Client: This site sets a small nonpolar patch of proline, valine and leucine beside acidic side chains, so a binder has to cover hydrocarbon while leaving carboxylates with water or hydrogen-bond partners. The target is a bacterial tetratricopeptide repeat protein, and the binder is a nanobody.

Target sequence: MDPEDLADEYVRKADTLAAAKRYEEALGVYDMAVGVYPDCTEAWTGKGNVLRLQGKRREALECVESALEIGLSPVAETLRDILVDELRREGVIR

Starting nanobody: QVQLQESGGGLVQAGGSLRLSCAVSGSIFSFNIVGWYRQAPGKQREFVASINSGGSILYRDSVKGRFTISRDNAKNTVYLQMNSLKPEDTAVYYCNALRLSEGGGGGFEDYWGQGTQVTVSS

Computed backbone of the complex, before any changes:
Amino acid sequence: MDPEDLADEYVRKADTLAAAKRYEEALGVYDMAVGVYPDCTEAWTGKGNVLRLQGKRREALECVESALEIGLSPVAETLRDILVDELRREGVIR
Amino acid sequence: QVQLQESGGGLVQAGGSLRLSCAVSGSIFSFNIVGWYRQAPGKQREFVASINSGGSILYRDSVKGRFTISRDNAKNTVYLQMNSLKPEDTAVYYCNALRLSEGGGGGFEDYWGQGTQVTVSS
Repeated sequence: MDPEDLADEYVRKADTLAAAKRYEEALGVYDMAVGVYPDCTEAWTGKGNVLRLQGKRREALECVESALEIGLSPVAETLRDILVDELRREGVIR
Repeated sequence: QVQLQESGGGLVQAGGSLRLSCAVSGSIFSFNIVGWYRQAPGKQREFVASINSGGSILYRDSVKGRFTISRDNAKNTVYLQMNSLKPEDTAVYYCNALRLSEGGGGGFEDYWGQGTQVTVSS
């Protein structure tokens, strides 16, 4: 199977786990996706969003930056905006 | 229940212009990202343009300077003004809206219109 196609299958599985709030399992499957295809933007943004839902905002930003290094990603740009907003609302940054 | 409806597609000569509209049921403010994708026969769907709730705009490099995305929040409508059209722009254009789930189970809520055909003849 083509690595990109395999990564897409992993992303779909991880998305399902995340929707069920099985966050640690979802993170593991997103890691499998980037392991077979490191340029899988959707794996990085999916991982970043799960980390955000867990409150791990620093780690989420690292995933978002990895997605942005791959290329144009409206989702990654928007996740970054949301993470900054969430940090500001909690008084961590101004 | 969210519905996106595109209009404004059609046949146009190269160098011409078209304006696509996407009517969003409910409030457009409920979405983090609204935008446009396109798909030509036998090709994968590709990103064209987006505008997020903070006003940040992104364009695919090949349309930058020719296409302009905008929204009218009072009308819950997203627009794509397409100028200097080329045969390579021929595709079905899809409106897309995306909402990140808050506090709940996972992921993104991703919504698509049915598409509108744009055909650019030489």

How do they meet?

Consultant: Every structure and binding effect here is a computed prediction, not an experimental finding. Numbering is sequential along each chain, without an antibody scheme.

The binder's Ile33 in CDR1, Phe47 in the framework, and Ser50 and Leu58 in CDR2 surround target Pro74. Binder Asn52 hydrogen-bonds to Thr78 and Asp81 on the same target helix, while the glycine-rich CDR3 reaches toward neighboring helices. Each mutant is compared with the template, meaning the best design so far, and all swaps are in the binder.

Client: What comes of Ile33 to Leu, Ser101 to Thr, Gly106 to Pro and Gly107 to Leu?

Consultant: The mutant is about level with the template by the score. Leu33 keeps target Pro74 and Val75 but gives up Thr78, while Leu107 rests against target Asn49, which glycine only grazes. Thr101 and Pro106 find no lasting partner. These small changes may offset one another.

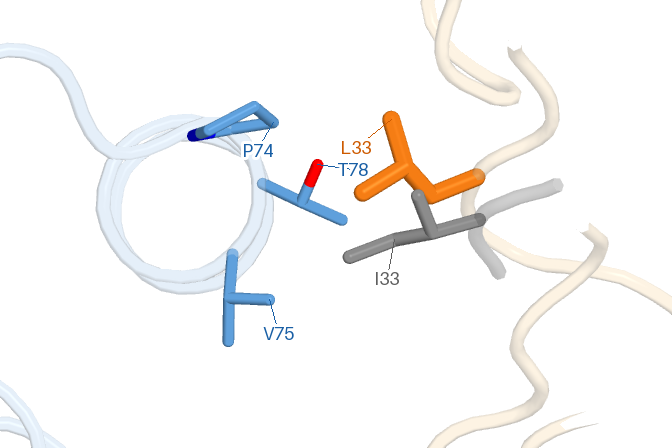
Ile33 to Leu, with the old side chain gray, the new one orange, and target Pro74, Val75 and Thr78 blue. These views use one predicted model apiece and draw its polar contacts as dashes; the text follows the consensus of the predictions, so the two can differ.

Client: And Ser53 to Asn, Ile57 to Thr, Leu100 to Phe and Asp110 to Ile?

Consultant: That is inferior by the score. In CDR3, Phe100 keeps leucine's contact with target Ile82 and adds Asn49, Val75, Thr78 and Leu79; the other swapped positions have no steady contact. The Gly107 backbone gains a hydrogen bond to target Asn49, but Ser50 leaves Pro74 and Asn52 loses its bond to Thr78. The larger ring may win its contacts at CDR2's expense.

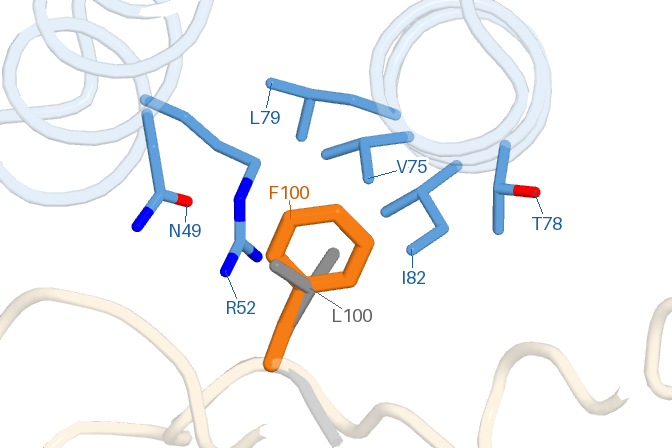
Leu100 to Phe, with target Asn49, Val75, Thr78, Leu79 and Ile82.

Client: How about Ile33 to Leu, Glu102 to Gly, Gly103 to Ser and Gly107 to Leu?

Consultant: The score hardly moves. Leu33 again drops target Thr78, and Ser50 loses Pro74. Leu107 now lies against target Asp15 and Ala19, while Gly102 and Ser103 only skim the surface. The template stays.

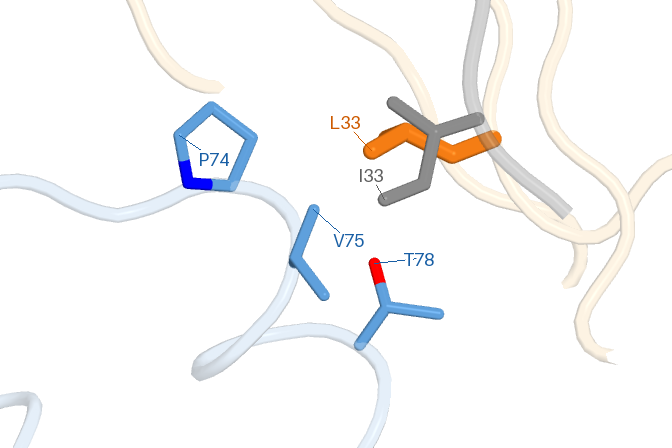
Ile33 to Leu beside target Pro74, Val75 and Thr78.

Client: What about Asn52 to Leu, Leu58 to Phe, Gly104 to Asp and Phe108 to His?

Consultant: By the score it is far inferior, and no reliable binding arrangement emerges. Leucine's side chain cannot replace Asn52's hydrogen bonds to target Thr78 and Asp81. That is a plausible cause, but Leu58's fit against target Leu72, Pro74 and Glu77 is also at stake, as are the CDR3 contacts.

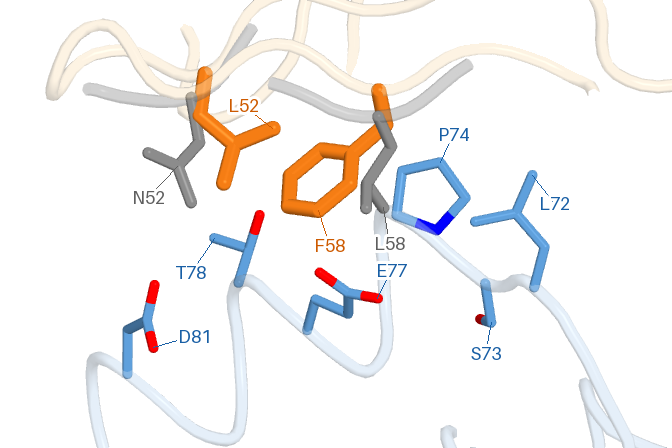
Leu58 to Phe and Asn52 to Leu, with target Leu72, Pro74, Glu77, Thr78 and Asp81.

Client: Take Tyr59 to Trp, Gly104 to Phe, Gly106 to Thr and Phe108 to Glu.

Consultant: It roughly ties with the template. Position 104 trades a backbone hydrogen bond to target Tyr23 for packing against Asp15, Gly46 and Asn49. Glu108 abandons phenylalanine's contacts with target Val75 and Leu79; meanwhile Leu100 gains Thr78 and Ser50 loses Pro74. Phe108 thus seems replaceable, at least in this company.

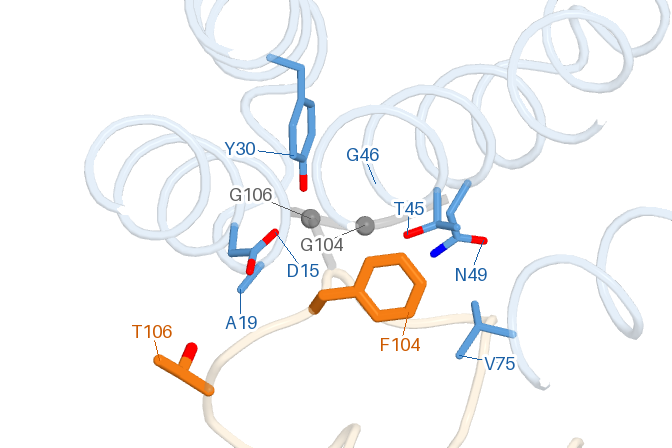
Gly104 to Phe and Gly106 to Thr near target Asp15, Ala19, Gly46 and Asn49, with the old binder laid onto the new pose.

Client: What of Ser50 to Phe, Gly104 to Ile, Gly106 to Ser and Gly107 to Leu?

Consultant: This mutant is inferior by the score. Phe50 reaches target Glu77 as well as Pro74, and Leu107 meets Asn49, but the binder shifts and its Leu58 comes off Pro74. Ile104 also lacks glycine's backbone bond to target Tyr23. A ring replacing the small serine may crowd the cluster around the proline.

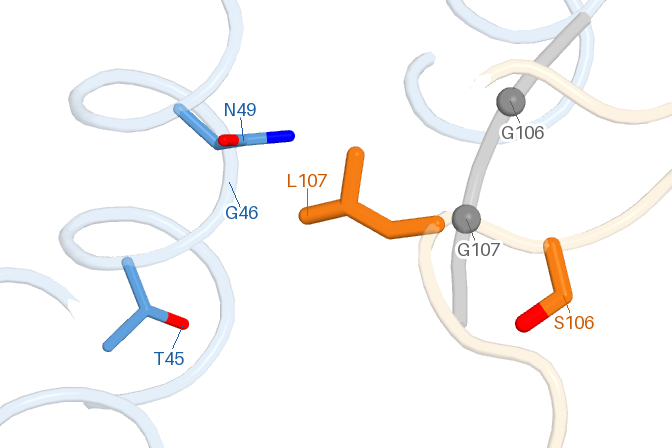
Gly106 to Ser and Gly107 to Leu near target Thr45, Gly46 and Asn49, with the old binder laid onto the new pose.

Client: And Asn32 to Tyr, Asn52 to Thr, Gly103 to Ser and Gly106 to Tyr?

Consultant: Far inferior by the score, with no trustworthy placement on the target. Of the replaced residues, only Asn52 makes more than glancing contact. Threonine is polar but shorter, and perhaps cannot bridge target Thr78 and Asp81, though either bulky tyrosine could also interfere.

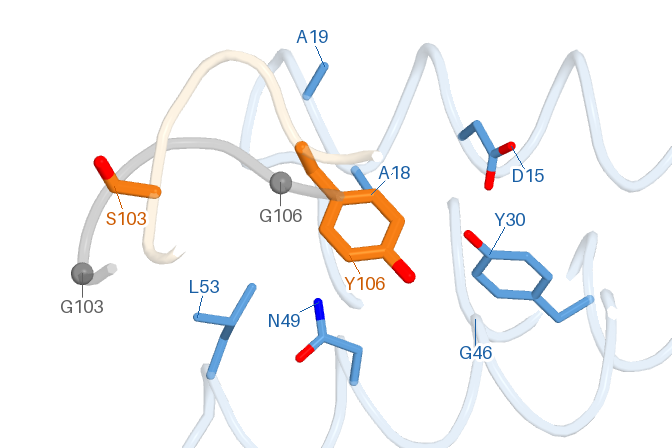
Gly106 to Tyr and Gly103 to Ser, with target Ala18, Ala19, Asn49 and Leu53.

Client: How do Leu58 to Asn, Gly106 to Ser, Gly107 to Ser and Phe108 to Leu fare?

Consultant: Together they are far inferior by the score, and the complex is too uncertain to read contacts from. A polar amide at 58 would probably cover target Leu72 and Pro74 less well than leucine, but its effect cannot be separated from the CDR3 swaps.

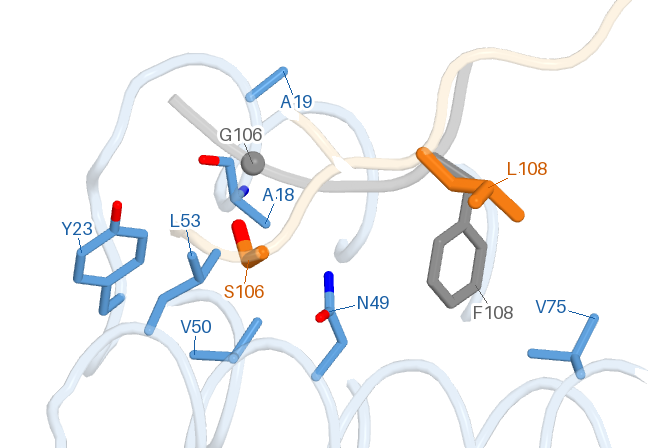
Gly106 to Ser and Phe108 to Leu near target Ala18, Ala19, Leu53 and Val75, with the mutant laid onto the template's pose.

Client: What does Ser56 to Thr do?

Consultant: It is superior by the score and becomes the template. Serine at this CDR2 position has no steady partner, whereas threonine hydrogen-bonds to target Asp81. Both carry a hydroxyl, so the added methyl may help orient it toward the carboxylate. As the only swap, it earns the credit.

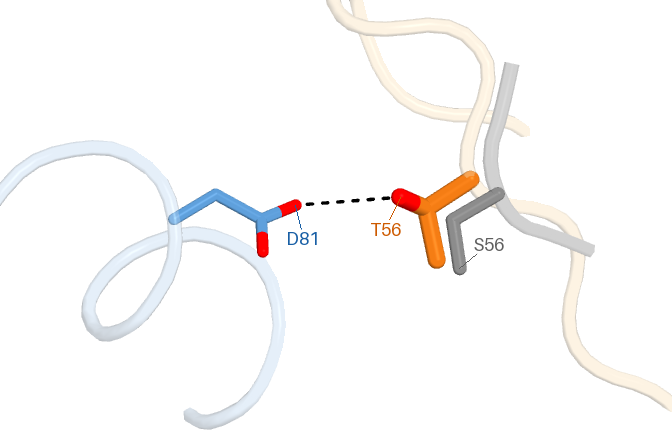
Ser56 to Thr beside target Asp81.

Client: What about Phe29 to Ser, Ile33 to Leu, Gly54 to Ala and Glu102 to Asp?

Consultant: The combination is superior by the score, and all four swaps carry forward. Ala54 puts a methyl against target Asp81, where glycine makes no lasting contact. The binder shifts, and its Leu100 gains target Leu79. Leu33 holds Pro74 and Val75 without Thr78, Asp102 grazes target Leu53, and Ser29 stays clear. Ala54 is an appealing explanation, but is not isolated.

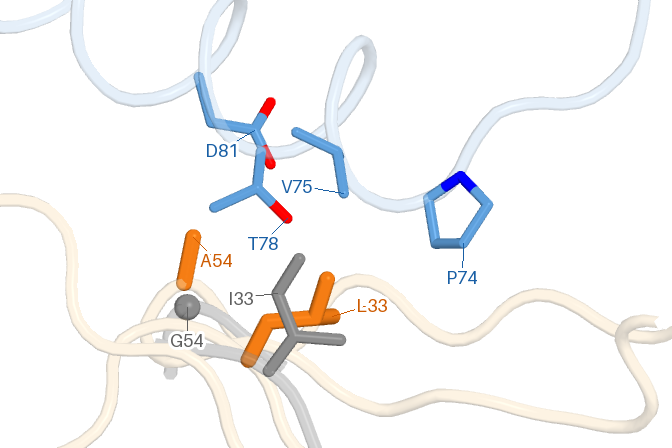
Ile33 to Leu and Gly54 to Ala, with target Pro74, Val75, Thr78 and Asp81.

Client: And Gly107 to Leu alone?

Consultant: The score is essentially unchanged, so the template keeps glycine. Leucine replaces faint contacts with packing against target Asp15, but binder Leu100 loses Leu79, possibly cancelling any benefit.

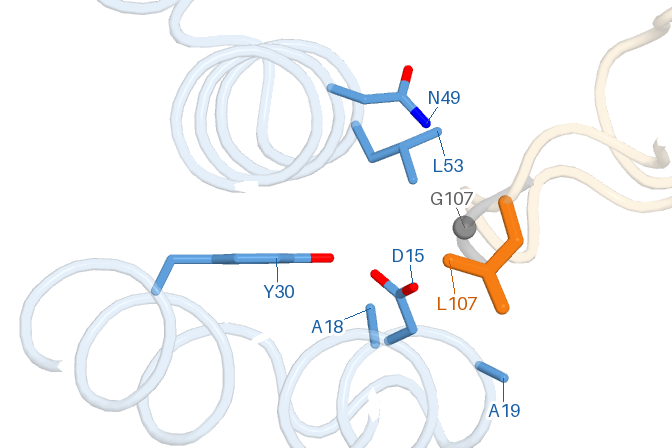
Gly107 to Leu, with target Asp15, Ala18, Ala19, Asn49 and Leu53.

Client: Consider Ala54 to Gly, Thr56 to Ser, Ser101 to Thr and Asp102 to Glu.

Consultant: The result is inferior by the score. Gly54 loses the packing against target Asp81, and Ser56 merely brushes that residue instead of hydrogen-bonding. Positions 101 and 102 keep their faint contacts around target Leu53. That points to the two missing methyl groups in CDR2 as the likely cause.

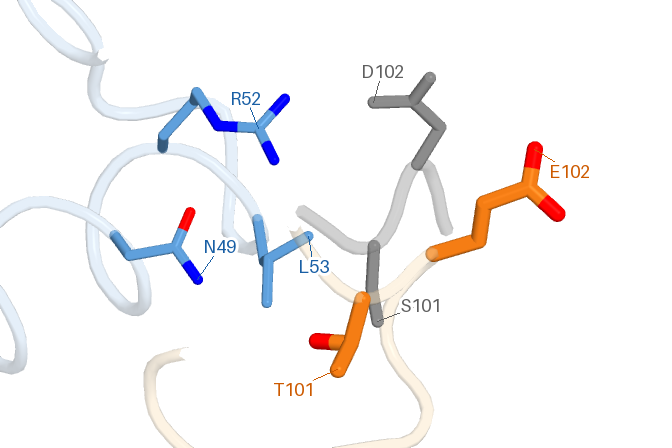
Ser101 to Thr and Asp102 to Glu, with target Asn49, Arg52 and Leu53.

Client: What happens with Leu33 to Phe, Leu58 to Gln, Gly103 to Asn and Phe108 to Val?

Consultant: The mutant is far inferior by the score and has no dependable pose. Both template leucines lie against target Pro74, so enlarging one and making the other polar could spoil that fit. Valine also has less reach than Phe108, which here meets target Asn49 and Val75. No single swap can be blamed.

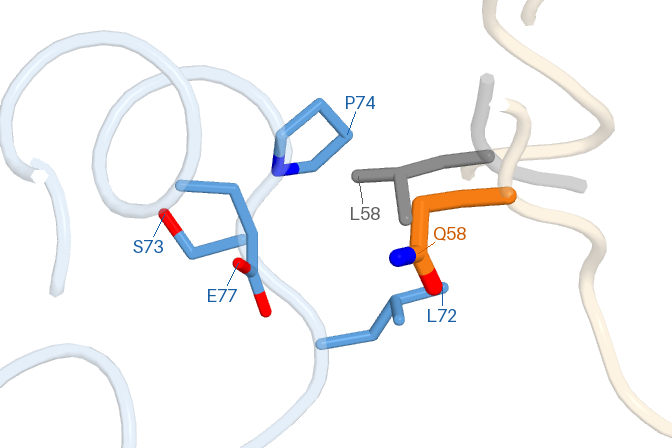
Leu58 to Gln, with target Leu72, Ser73, Pro74 and Glu77.

Client: And Asn52 to Tyr alone?

Consultant: That one swap leaves the mutant far inferior by the score, without a credible pose. Asparagine's compact amide hydrogen-bonds to target Thr78 and Asp81 while nestling against Thr78. Tyrosine carries its hydroxyl at the end of a large ring and probably cannot match that geometry. The mutants with leucine or threonine here fit the same reading.

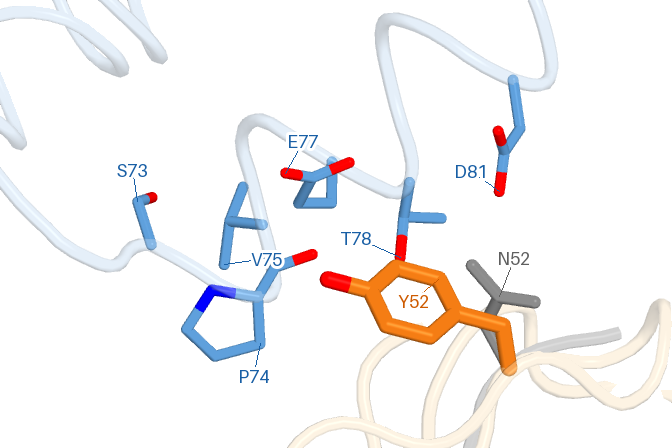
Asn52 to Tyr near target Pro74, Glu77, Thr78 and Asp81, with the mutant laid onto the template's pose.

Client: How about Leu98 to Phe, Gly103 to Ser, Gly106 to Lys and Gly107 to Leu?

Consultant: Superior by the score, so these swaps join the template. At the base of CDR3, Phe98 presses against target Val75, which leucine scarcely reaches. Leu107 covers target Asp15, Ala18 and Ala19, and Thr56 adds Glu77. Ser103 has no steady contact, and Lys106 only grazes Ala19. Since Leu107 alone is neutral, the gain may come from Phe98 or from the combination.

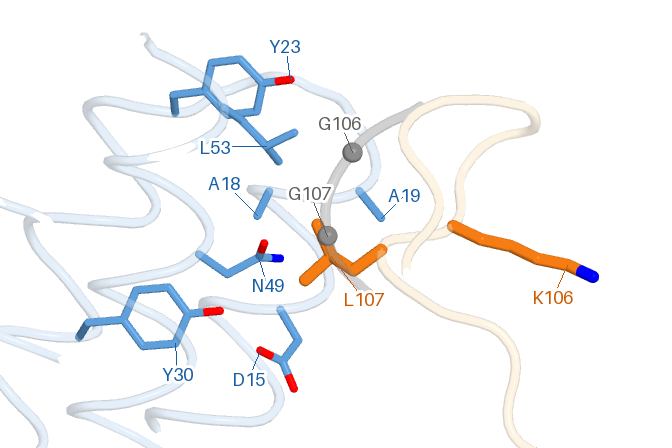
Gly107 to Leu and Gly106 to Lys, with target Asp15, Ala18, Ala19 and Asn49.

Client: What of Ser29 to Leu, Val34 to Met, Phe98 to Leu and Lys106 to Gly?

Consultant: By the score, that is inferior. Leu98 slips back to faint contact with target Val75, and Leu107 loses Ala18. Gly106 gains a backbone hydrogen bond to target Asn49 and Phe108 regains Val75, apparently without compensating. Positions 29 and 34 stay off the interface. This supports a role for Phe98 without proving it.

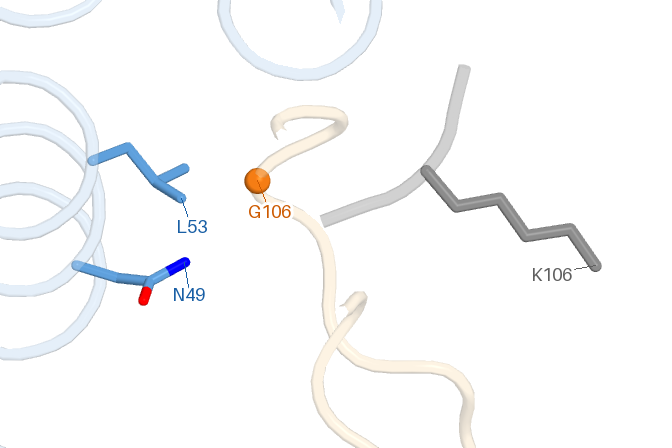
Lys106 to Gly near target Asn49 and Leu53, with the old binder laid onto the new pose.

Client: Which design is best overall?

Consultant: The one carrying Ser29, Leu33, Ala54, Thr56, Phe98, Asp102, Ser103, Lys106 and Leu107. It is far superior to the start by the score, and its interface is predicted with confidence.

Final nanobody: QVQLQESGGGLVQAGGSLRLSCAVSGSISSFNLVGWYRQAPGKQREFVASINSAGTILYRDSVKGRFTISRDNAKNTVYLQMNSLKPEDTAVYYCNAFRLSDSGGKLFEDYWGQGTQVTVSS

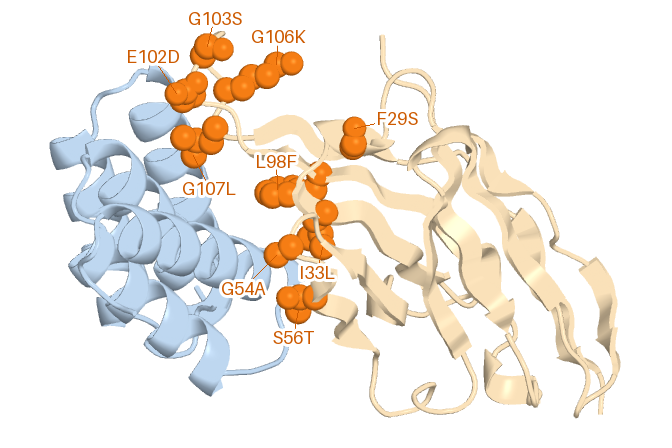
The final complex, with the target pale blue, the binder pale orange, and side chains that differ from the start as orange spheres.

Client: So what does this target want from a binder?

Consultant: The predictions favor nonpolar cover for target Leu72, Pro74 and Val75, supplied by binder Leu33, Phe47, Leu58 and Phe98. Around target Thr78 and Asp81 they favor compact side chains: Asn52 and Thr56 for hydrogen bonds, each supported by a single swap, and probably Ala54 for packing. Leu107 covers the target's Ala18 and Ala19, though it brings no gain alone.

They argue against replacing Asn52 and, less surely because those swaps come in groups, against polar or aromatic residues at 58 and large rings at 50 or 100. Extra contacts seem not to pay when they unsettle CDR2's fit along the target helix.